# Fitting a nanobody to the loop and strands of a fibronectin domain

An exposed protein surface asks a binder to cover greasy side chains without stranding the polar groups between them, which need new hydrogen-bond partners once water leaves. Here that surface belonged to a fibronectin type-III domain of human receptor-type tyrosine-protein phosphatase beta. Every structure, gain, loss and tie described below was computed rather than measured.

Target: PASVQGVIADNAYSSYSLIVSWQKAAGVAERYDILLLTENGILLRNTSEPATTKQHKFEDLTPGKKYKIQILTVSGGLFSKEAQTEGRT

Starting nanobody, numbered sequentially: QVQLQESGGGLVQPGGSLRLSCAASGFTFGRYQMSWVRQAPGEGREWVSGISDNGDVTDYADSVKGRFTIARDNVKNTLYLLMDSLKSDDTAVYYCAKVRPIGRPGSGDVYDSWGQGTQVTVSS

This is the structural model for those sequences.
């Protein structure tokens, strides 16, 4: 499956959250897996959204911290290369 | 079968030190990222620290940075948390957790295995 495009992470005027948005992947997608990592790359959260979704909110984050976000497109048991962005709360 | 067994908890005074250990079996320990997660009474779980499969990358929650050190021994299949300058806020059950490989089924679950936990109590 193809990777998503236009990944943006934005705190939406809250120092405790990040809203991640993206454009749908080309082709068939069954779901998106959205990963939250520390700045150094340690995995903190792994969640899923249905393929109809283009947005996810991470709550209960530390204020003023930079996080990495990766999104994987999942279809037919296969995973895309990750699309990555960073966001600061 | 994956097993994680924590030890080293106990009762300490503020400013004290403890060394937690986690004995791992039933999987190839050196191929997986590991974390320490704690839970105080009546609270949700709080990520404390994580370490990459080979130990080259570590990170810490701000509340413990500079006081706690995560380490691993891939020969002995053991994860460690060295805790210095303990405070009453560090009182919790501490869990060793195995991080599930990225790009595998099982979304929503960062950790696929947990230990039973070890109690750390810092009394003032």
């Amino acid at each position: 499956p193809a990777s998503v495009q236009g990944v943006i992470a934005d705190n939406a005027y809250s120092s405790y959250s990040l809203i991640v948005s993206w454009q749908k992947a080309a082709g068939v997608a069954e779901r998106y897996d959205i990963l939250l990592l520390t700045e150094n790359g340690i995995l903190l959260r792994n969640t899923s959204e249905p393929a109809t979704t283009k947005q996810h909110k991470f709550e209960d984050l530390t204020p003023g911290k930079k996080y990495k976000i990766q999104i994987l497109t999942v279809s037919g048991g296969l995973f895309s290369k990750e699309a990555q962005t960073e966001g600061r709360t | 079968q994956v097993q994680l067994q924590e030890s080293g908890g106990g009762l300490v005074q503020p400013g004290g030190s403890l060394r937690l250990s986690c004995a791992a079996s039933g999987f190839t320990f050196g191929r997986y990222q590991m974390s320490w997660v704690r839970q105080a009474p009546g609270e949700g779980r709080e990520w404390v620290s994580g370490i990459s499969d080979n130990g080259d990358v570590t990170d810490y929650a701000d509340s413990v940075k500079g006081r706690f050190t995560i380490a691993r021994d891939n020969v002995k299949n053991t994860l460690y948390l060295l805790m210095d300058s303990l405070k009453s806020d560090d009182t919790a059950v501490y869990y060793c957790a195995k991080v599930r490989p990225i790009g595998r089924p099982g979304s929503g679950d960062v950790y696929d295995s947990w230990g039973q936990g070890t109690q750390v109590t810092v009394s003032s």

Initially, the nanobody's second binding loop, CDR2, met the target loop around T38, N40 and I42, while CDR3 reached the neighbouring strands. Each candidate added binder substitutions to the working design, the best sequence so far, and these were carried forward only where noted.

## The target loop and its neighbouring strands

G50→A/S107→G changed residues that grazed target I42 and N46/T47, respectively. The prediction was a regression from the working design. No reliable pose emerged, leaving the cause open.

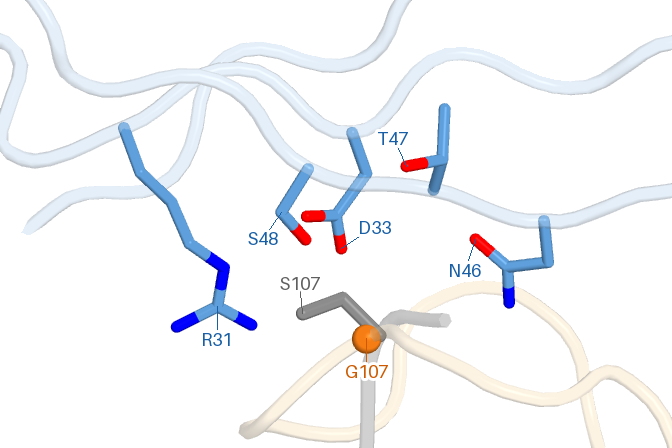
S107→G near target N46 and T47, with the old side chain gray, the new one orange and target residues blue. Throughout, dashed lines are the polar contacts of just the one model drawn; the discussion ignores those that don't recur across predictions.

I102→S/G108→I replaced an isoleucine resting on target L35 and a glycine hydrogen-bonded, backbone to backbone, with target N46. The modelled binder held on less firmly and lacked a dependable pose. Lost hydrophobic contact or a crowded backbone could have been responsible.

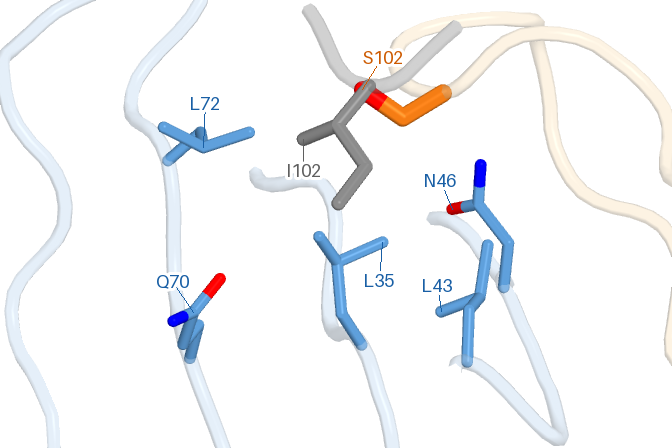
I102→S near target L35, L43 and L72.

Q33→I/I102→R altered the same isoleucine and a glutamine that touched target I42 and bonded to the backbone of target L43. Binding was expected to weaken. The geometry was uncertain, though isoleucine cannot make glutamine's side-chain hydrogen bond.

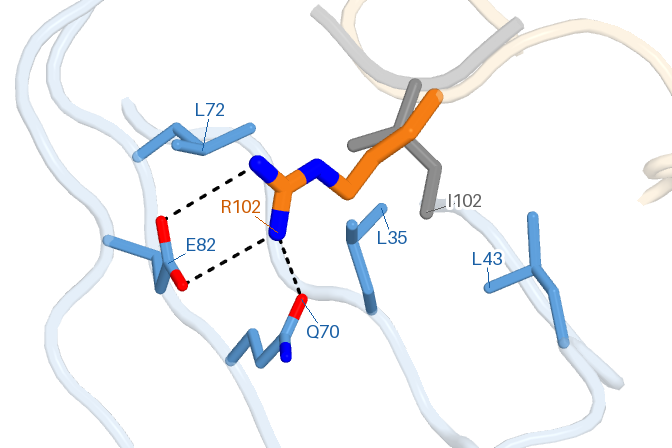
I102→R near target L35, L72 and E82.

G103→F/V110→P changed a glycine skimming target L72 and F79 and a valine lying along target L43 through N46. Predicted binding was about unchanged. F103 settled against target F79 while P110 lost target N46, so a gain may have offset a loss.

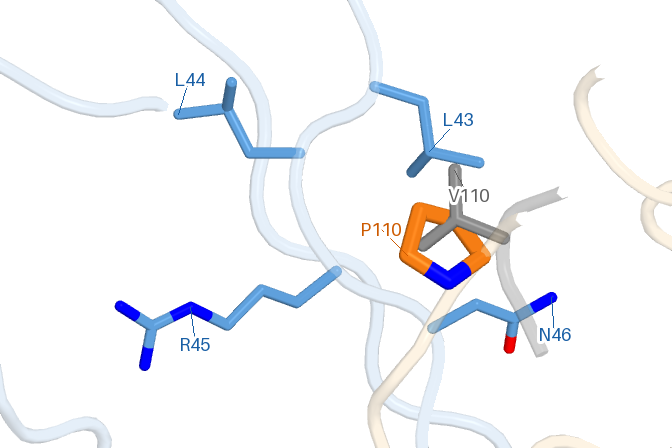
V110→P beside target L43 through N46.

D59→I/S107→P replaced an aspartate hydrogen-bonded to target T38 and N40, plus the serine near target N46. The modelled hold was far weaker, with no convincing pose. Isoleucine cannot accept those bonds, and proline may have restricted CDR3.

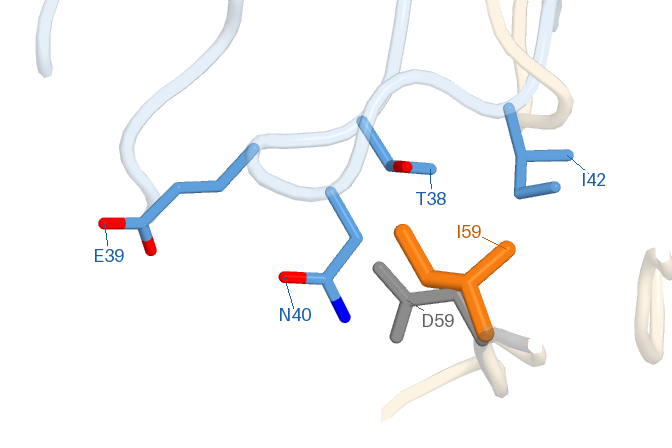
D59→I near target T38 and N40, with the variant laid onto the earlier pose.

S52→Y/D59→R changed that aspartate and a serine brushing target I42. Much weaker binding was expected. The binder could not be placed reliably, but two bulky residues may have crowded the target loop.

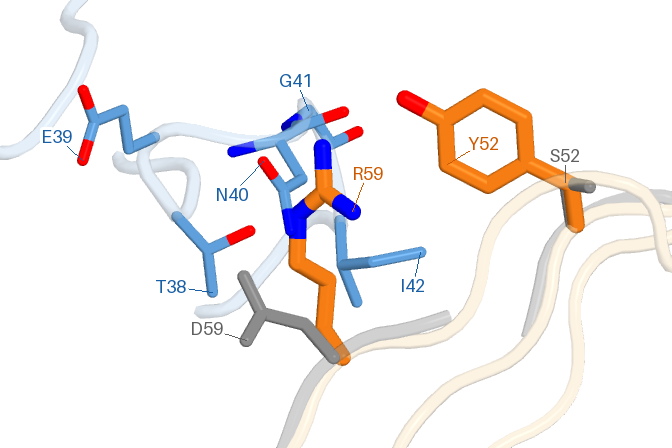
S52→Y/D59→R near target T38, N40 and I42, overlaid on the earlier pose.

## CDR3 and the edges of the interface

R100→L/P105→G involved only glancing contacts, the arginine's with target L43 and N46 and the proline's with target R31. The pair was a predicted improvement and became the working design. L100 stayed near target L43, while G105 lightly touched target R31, D33, N46 and S48. Glycine's freedom may have helped CDR3 follow the strands, although neither substitution was tested alone.

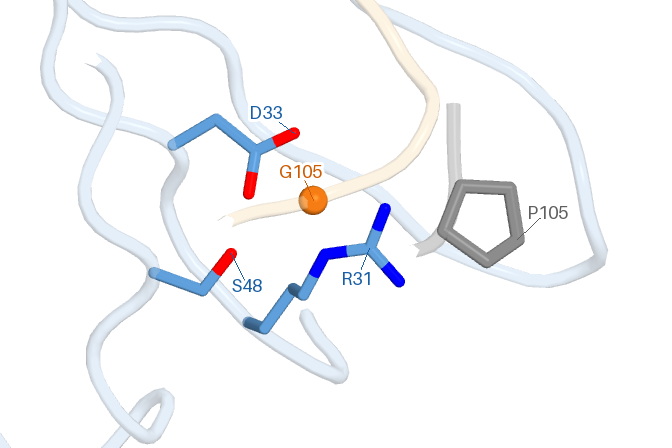
P105→G near target R31, D33 and S48, with the old binder laid onto the new pose.

T58→V/V99→I changed a threonine whose backbone bonded to target N40 and a valine grazing target L43. The modelled binder held on more firmly, and both substitutions were kept. Their own contacts were unchanged, but binder I102 reached target L72, and the G103 and G105 backbones bonded to target R31 and D33, respectively. This suggested an indirect effect on how CDR3 sat.

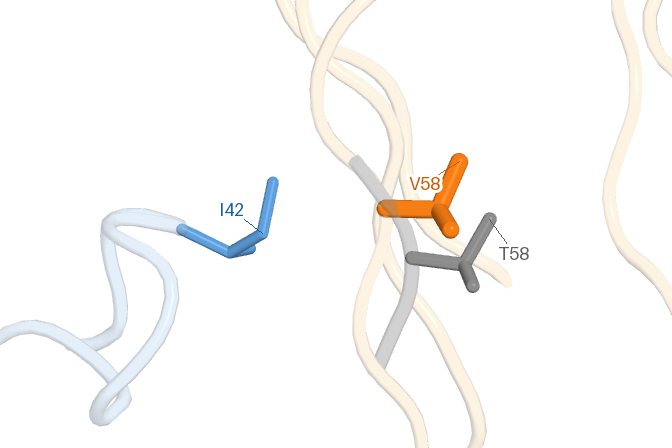
T58→V near target I42.

G103→D/G106→Y replaced glycines whose backbones bonded to target R31 and S48, respectively. Binding was expected to be far weaker, and no trustworthy pose emerged. Side chains here may have obstructed the loop's close approach.

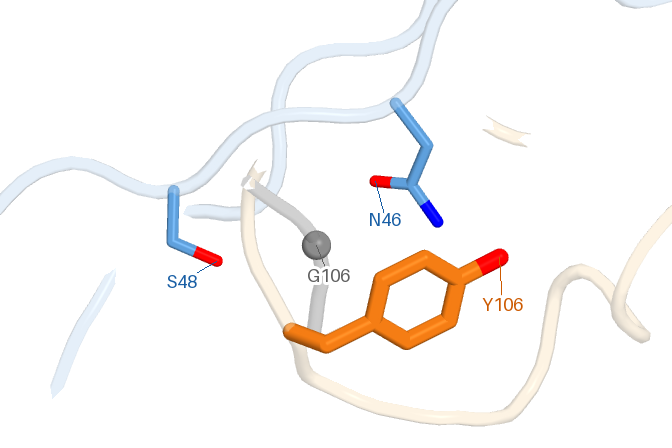
G106→Y near target N46 and S48.

I102→S/G105→S altered the isoleucine covering target L35 and L72 and the glycine bonded to target D33. A large regression was predicted. S102 had no lasting contact, S105 only brushed target R31 and N46, and binder G106 and S107 lost their backbone pairing with target S48 and N46. The loop appeared to have lost both its hydrophobic anchor and its alignment.

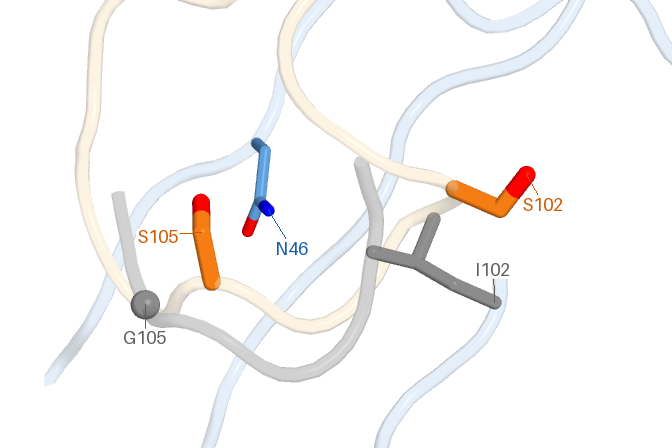
I102→S/G105→S with target N46, the old binder laid onto the new pose.

## Hydrogen bonds on both sides of the site

D59→Q/G106→F changed the aspartate bonded to target T38 and N40 and the glycine paired with target S48. The predicted hold was far weaker, with no settled pose. Glutamine, though polar, is longer and uncharged, and phenylalanine may not have fitted against the strand.

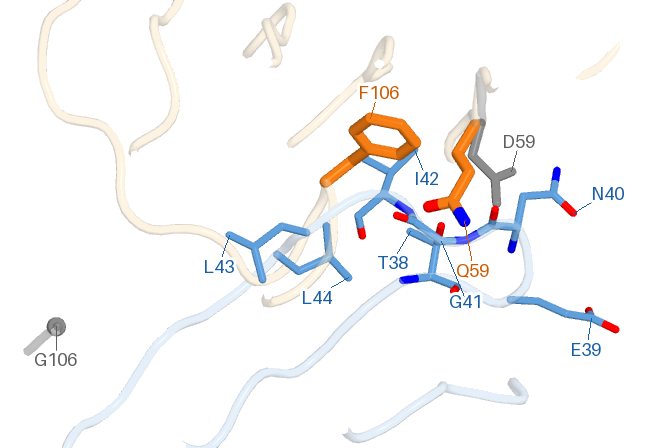
D59→Q/G106→F with target T38, N40 and I42, overlaid on the earlier pose.

D59→G/L100→F removed the same aspartate and a leucine skimming target L43. Weaker binding was expected. The binder adopted a different pose, with G59 grazing target L44 and F100 making no steady contact. The aspartate may have helped to orient it.

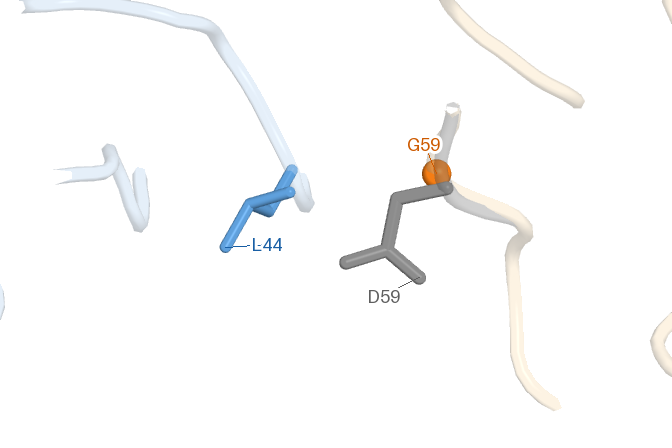
D59→G near target L44, with the old binder laid onto the new pose.

Q33→K/G108→L replaced residues bonded to the target backbone at L43 and N46, respectively. The computed result was a large regression. K33 merely brushed target G41, and L108 leaned on target T47. Binder W47 and I99 gained packing, but V57 and D59 lost theirs on target I42, and G103 lost its bond to target R31. The new packing apparently could not repay the losses.

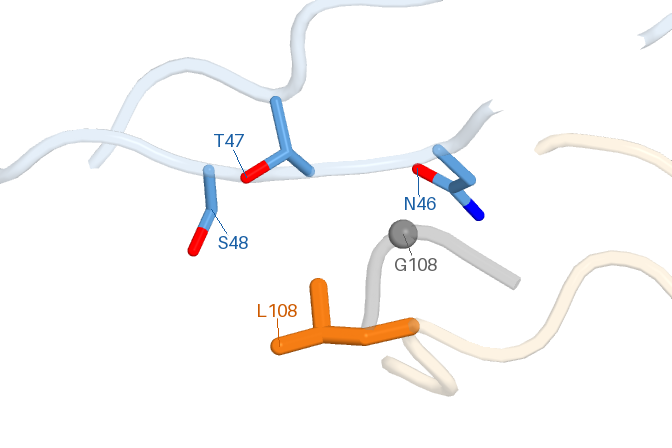
G108→L near target N46, T47 and S48, with the old binder laid onto the new pose.

## Around the target's I42, L43 and L35

G50→M/V58→M changed the glycine beside target I42 and the valine whose backbone bonded to target N40. The modelled binder held on far less firmly and had no reliable pose. Together with the alanine candidate, this hinted at little room at position 50.

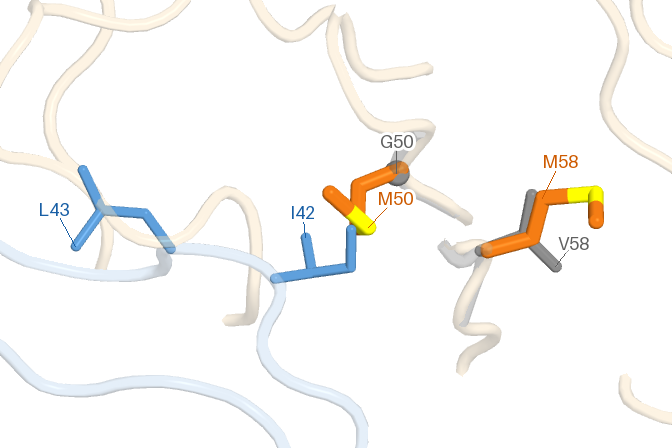
G50→M/V58→M near target I42 and L43, overlaid on the earlier pose.

L100→M/V110→Y altered the leucine near target L43 and the valine lying along target L43 through N46. Much weaker binding was expected. The pose was uncertain, but tyrosine may have been too large for a space that accepted valine and proline.

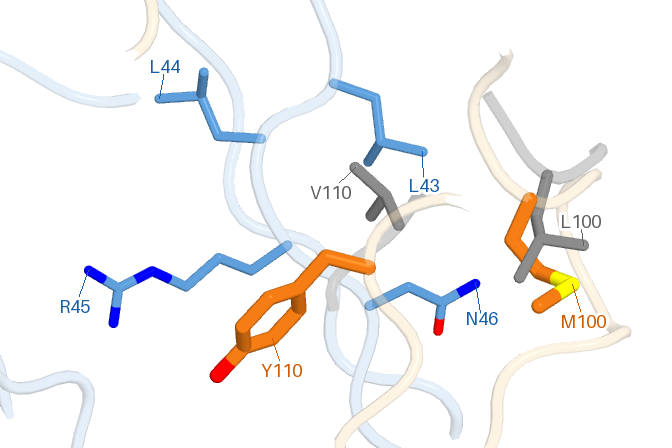
L100→M/V110→Y near target L43 through N46, overlaid on the earlier pose.

D59→M/I102→E replaced the partner of target T38 and N40 and the isoleucine on target L35 and L72. The prediction was a large regression, without a dependable pose. Both were plausible mismatches, offering a greasy chain to polar groups and a charge to leucines.

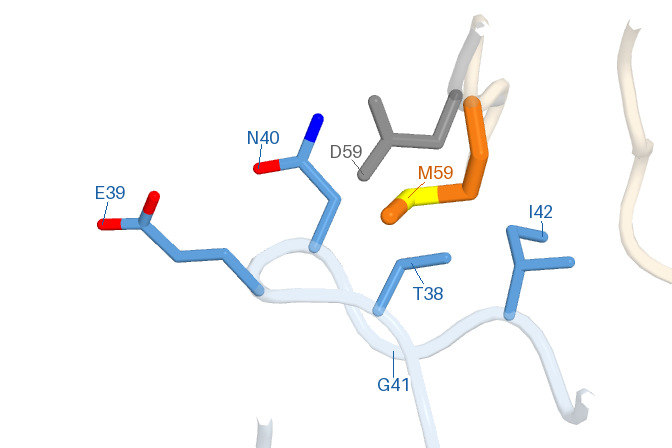
D59→M near target T38, N40 and I42, overlaid on the earlier pose.

## Backbone contacts from target N40 to S48

V58→T/V110→P changed the valine bonded through its backbone to target N40 and the one along target L43 through N46. The modelled binder held on about as firmly. T58 kept the bond, P110 again lost target N46, and binder Q33 stopped packing against target L43. Compact replacements seemed tolerable here.

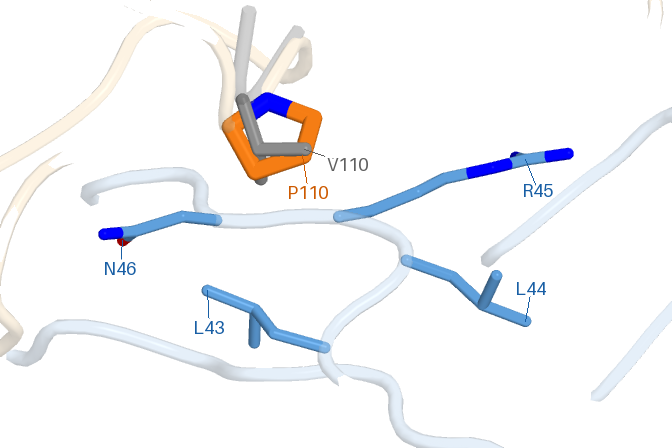
V110→P beside target L43 through N46.

G105→Q/G106→S replaced glycines bonded to target D33 and S48, respectively. Binding was expected to be far weaker. Q105 bonded to and rested against target S48, but S106 had no steady contact, I102 left target L72, and S107 lost its pairing with target N46. The new side-chain bond apparently came at the cost of the loop's wider fit.

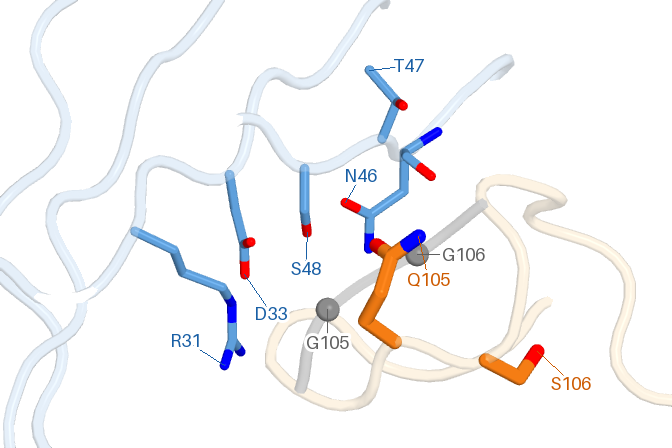
G105→Q/G106→S near target D33, N46 and S48.

V58→T/L100→R restored two starting residues, replacing the valine bonded to target N40 and the leucine grazing target L43. This was a predicted improvement, and both were kept. T58 retained the backbone bond, and R100 brushed target L43 and N46. Binder I102 gained target F79 and G105 bonded to target N46, although Q33 lost its packing on target I42 and L43. Better seating of CDR3 was a plausible reason, and the earlier gains may have owed little to L100 or V58.

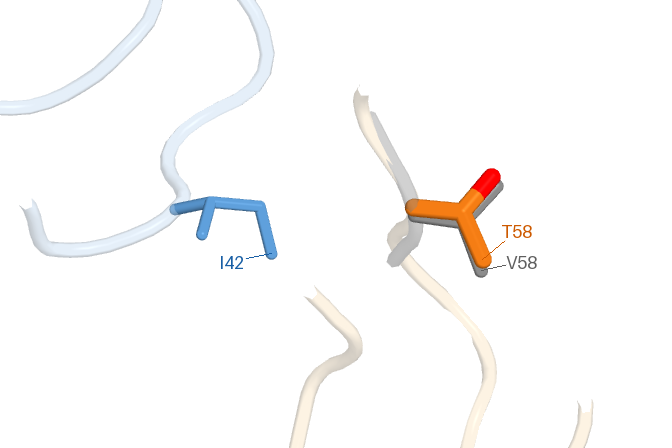
V58→T near target I42.

## The whole interface

That candidate was the best overall. It differed from the start only by V99→I/P105→G, yet was predicted to bind far better, with moderate confidence in the modelled interface.

Final sequence: QVQLQESGGGLVQPGGSLRLSCAASGFTFGRYQMSWVRQAPGEGREWVSGISDNGDVTDYADSVKGRFTIARDNVKNTLYLLMDSLKSDDTAVYYCAKIRPIGRGGSGDVYDSWGQGTQVTVSS

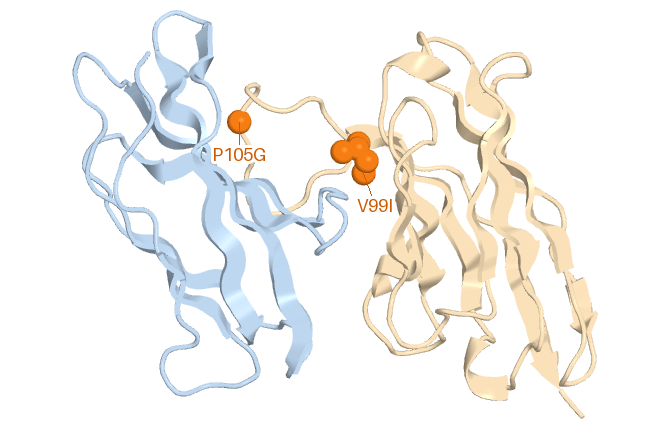
The final complex, with the target pale blue, the binder pale orange and side chains that differ from the start as orange spheres.

At the target loop, the predictions favored a short hydrogen-bond acceptor, binder D59, facing target T38 and N40, and a polar Q33 reaching the backbone of target L43. Binder W47 and V57 supplied packing and D62 formed a salt bridge with target K65, though these were never varied.

On the strands, they favored hydrophobic I102 over target L35, L72 and F79, and a compact valine or proline at binder position 110. Glycines at 103, 105, 106 and 108, together with S107, offered backbone hydrogen bonds to target R31, D33, N46 and S48, perhaps with indirect support from I99.

Because substitutions came in pairs, single-position lessons remained inferences. Still, the predictions argued against replacing D59, making position 102 polar or charged, putting a large ring at 110, or adding bulk to the glycines at 50, 105, 106 and 108.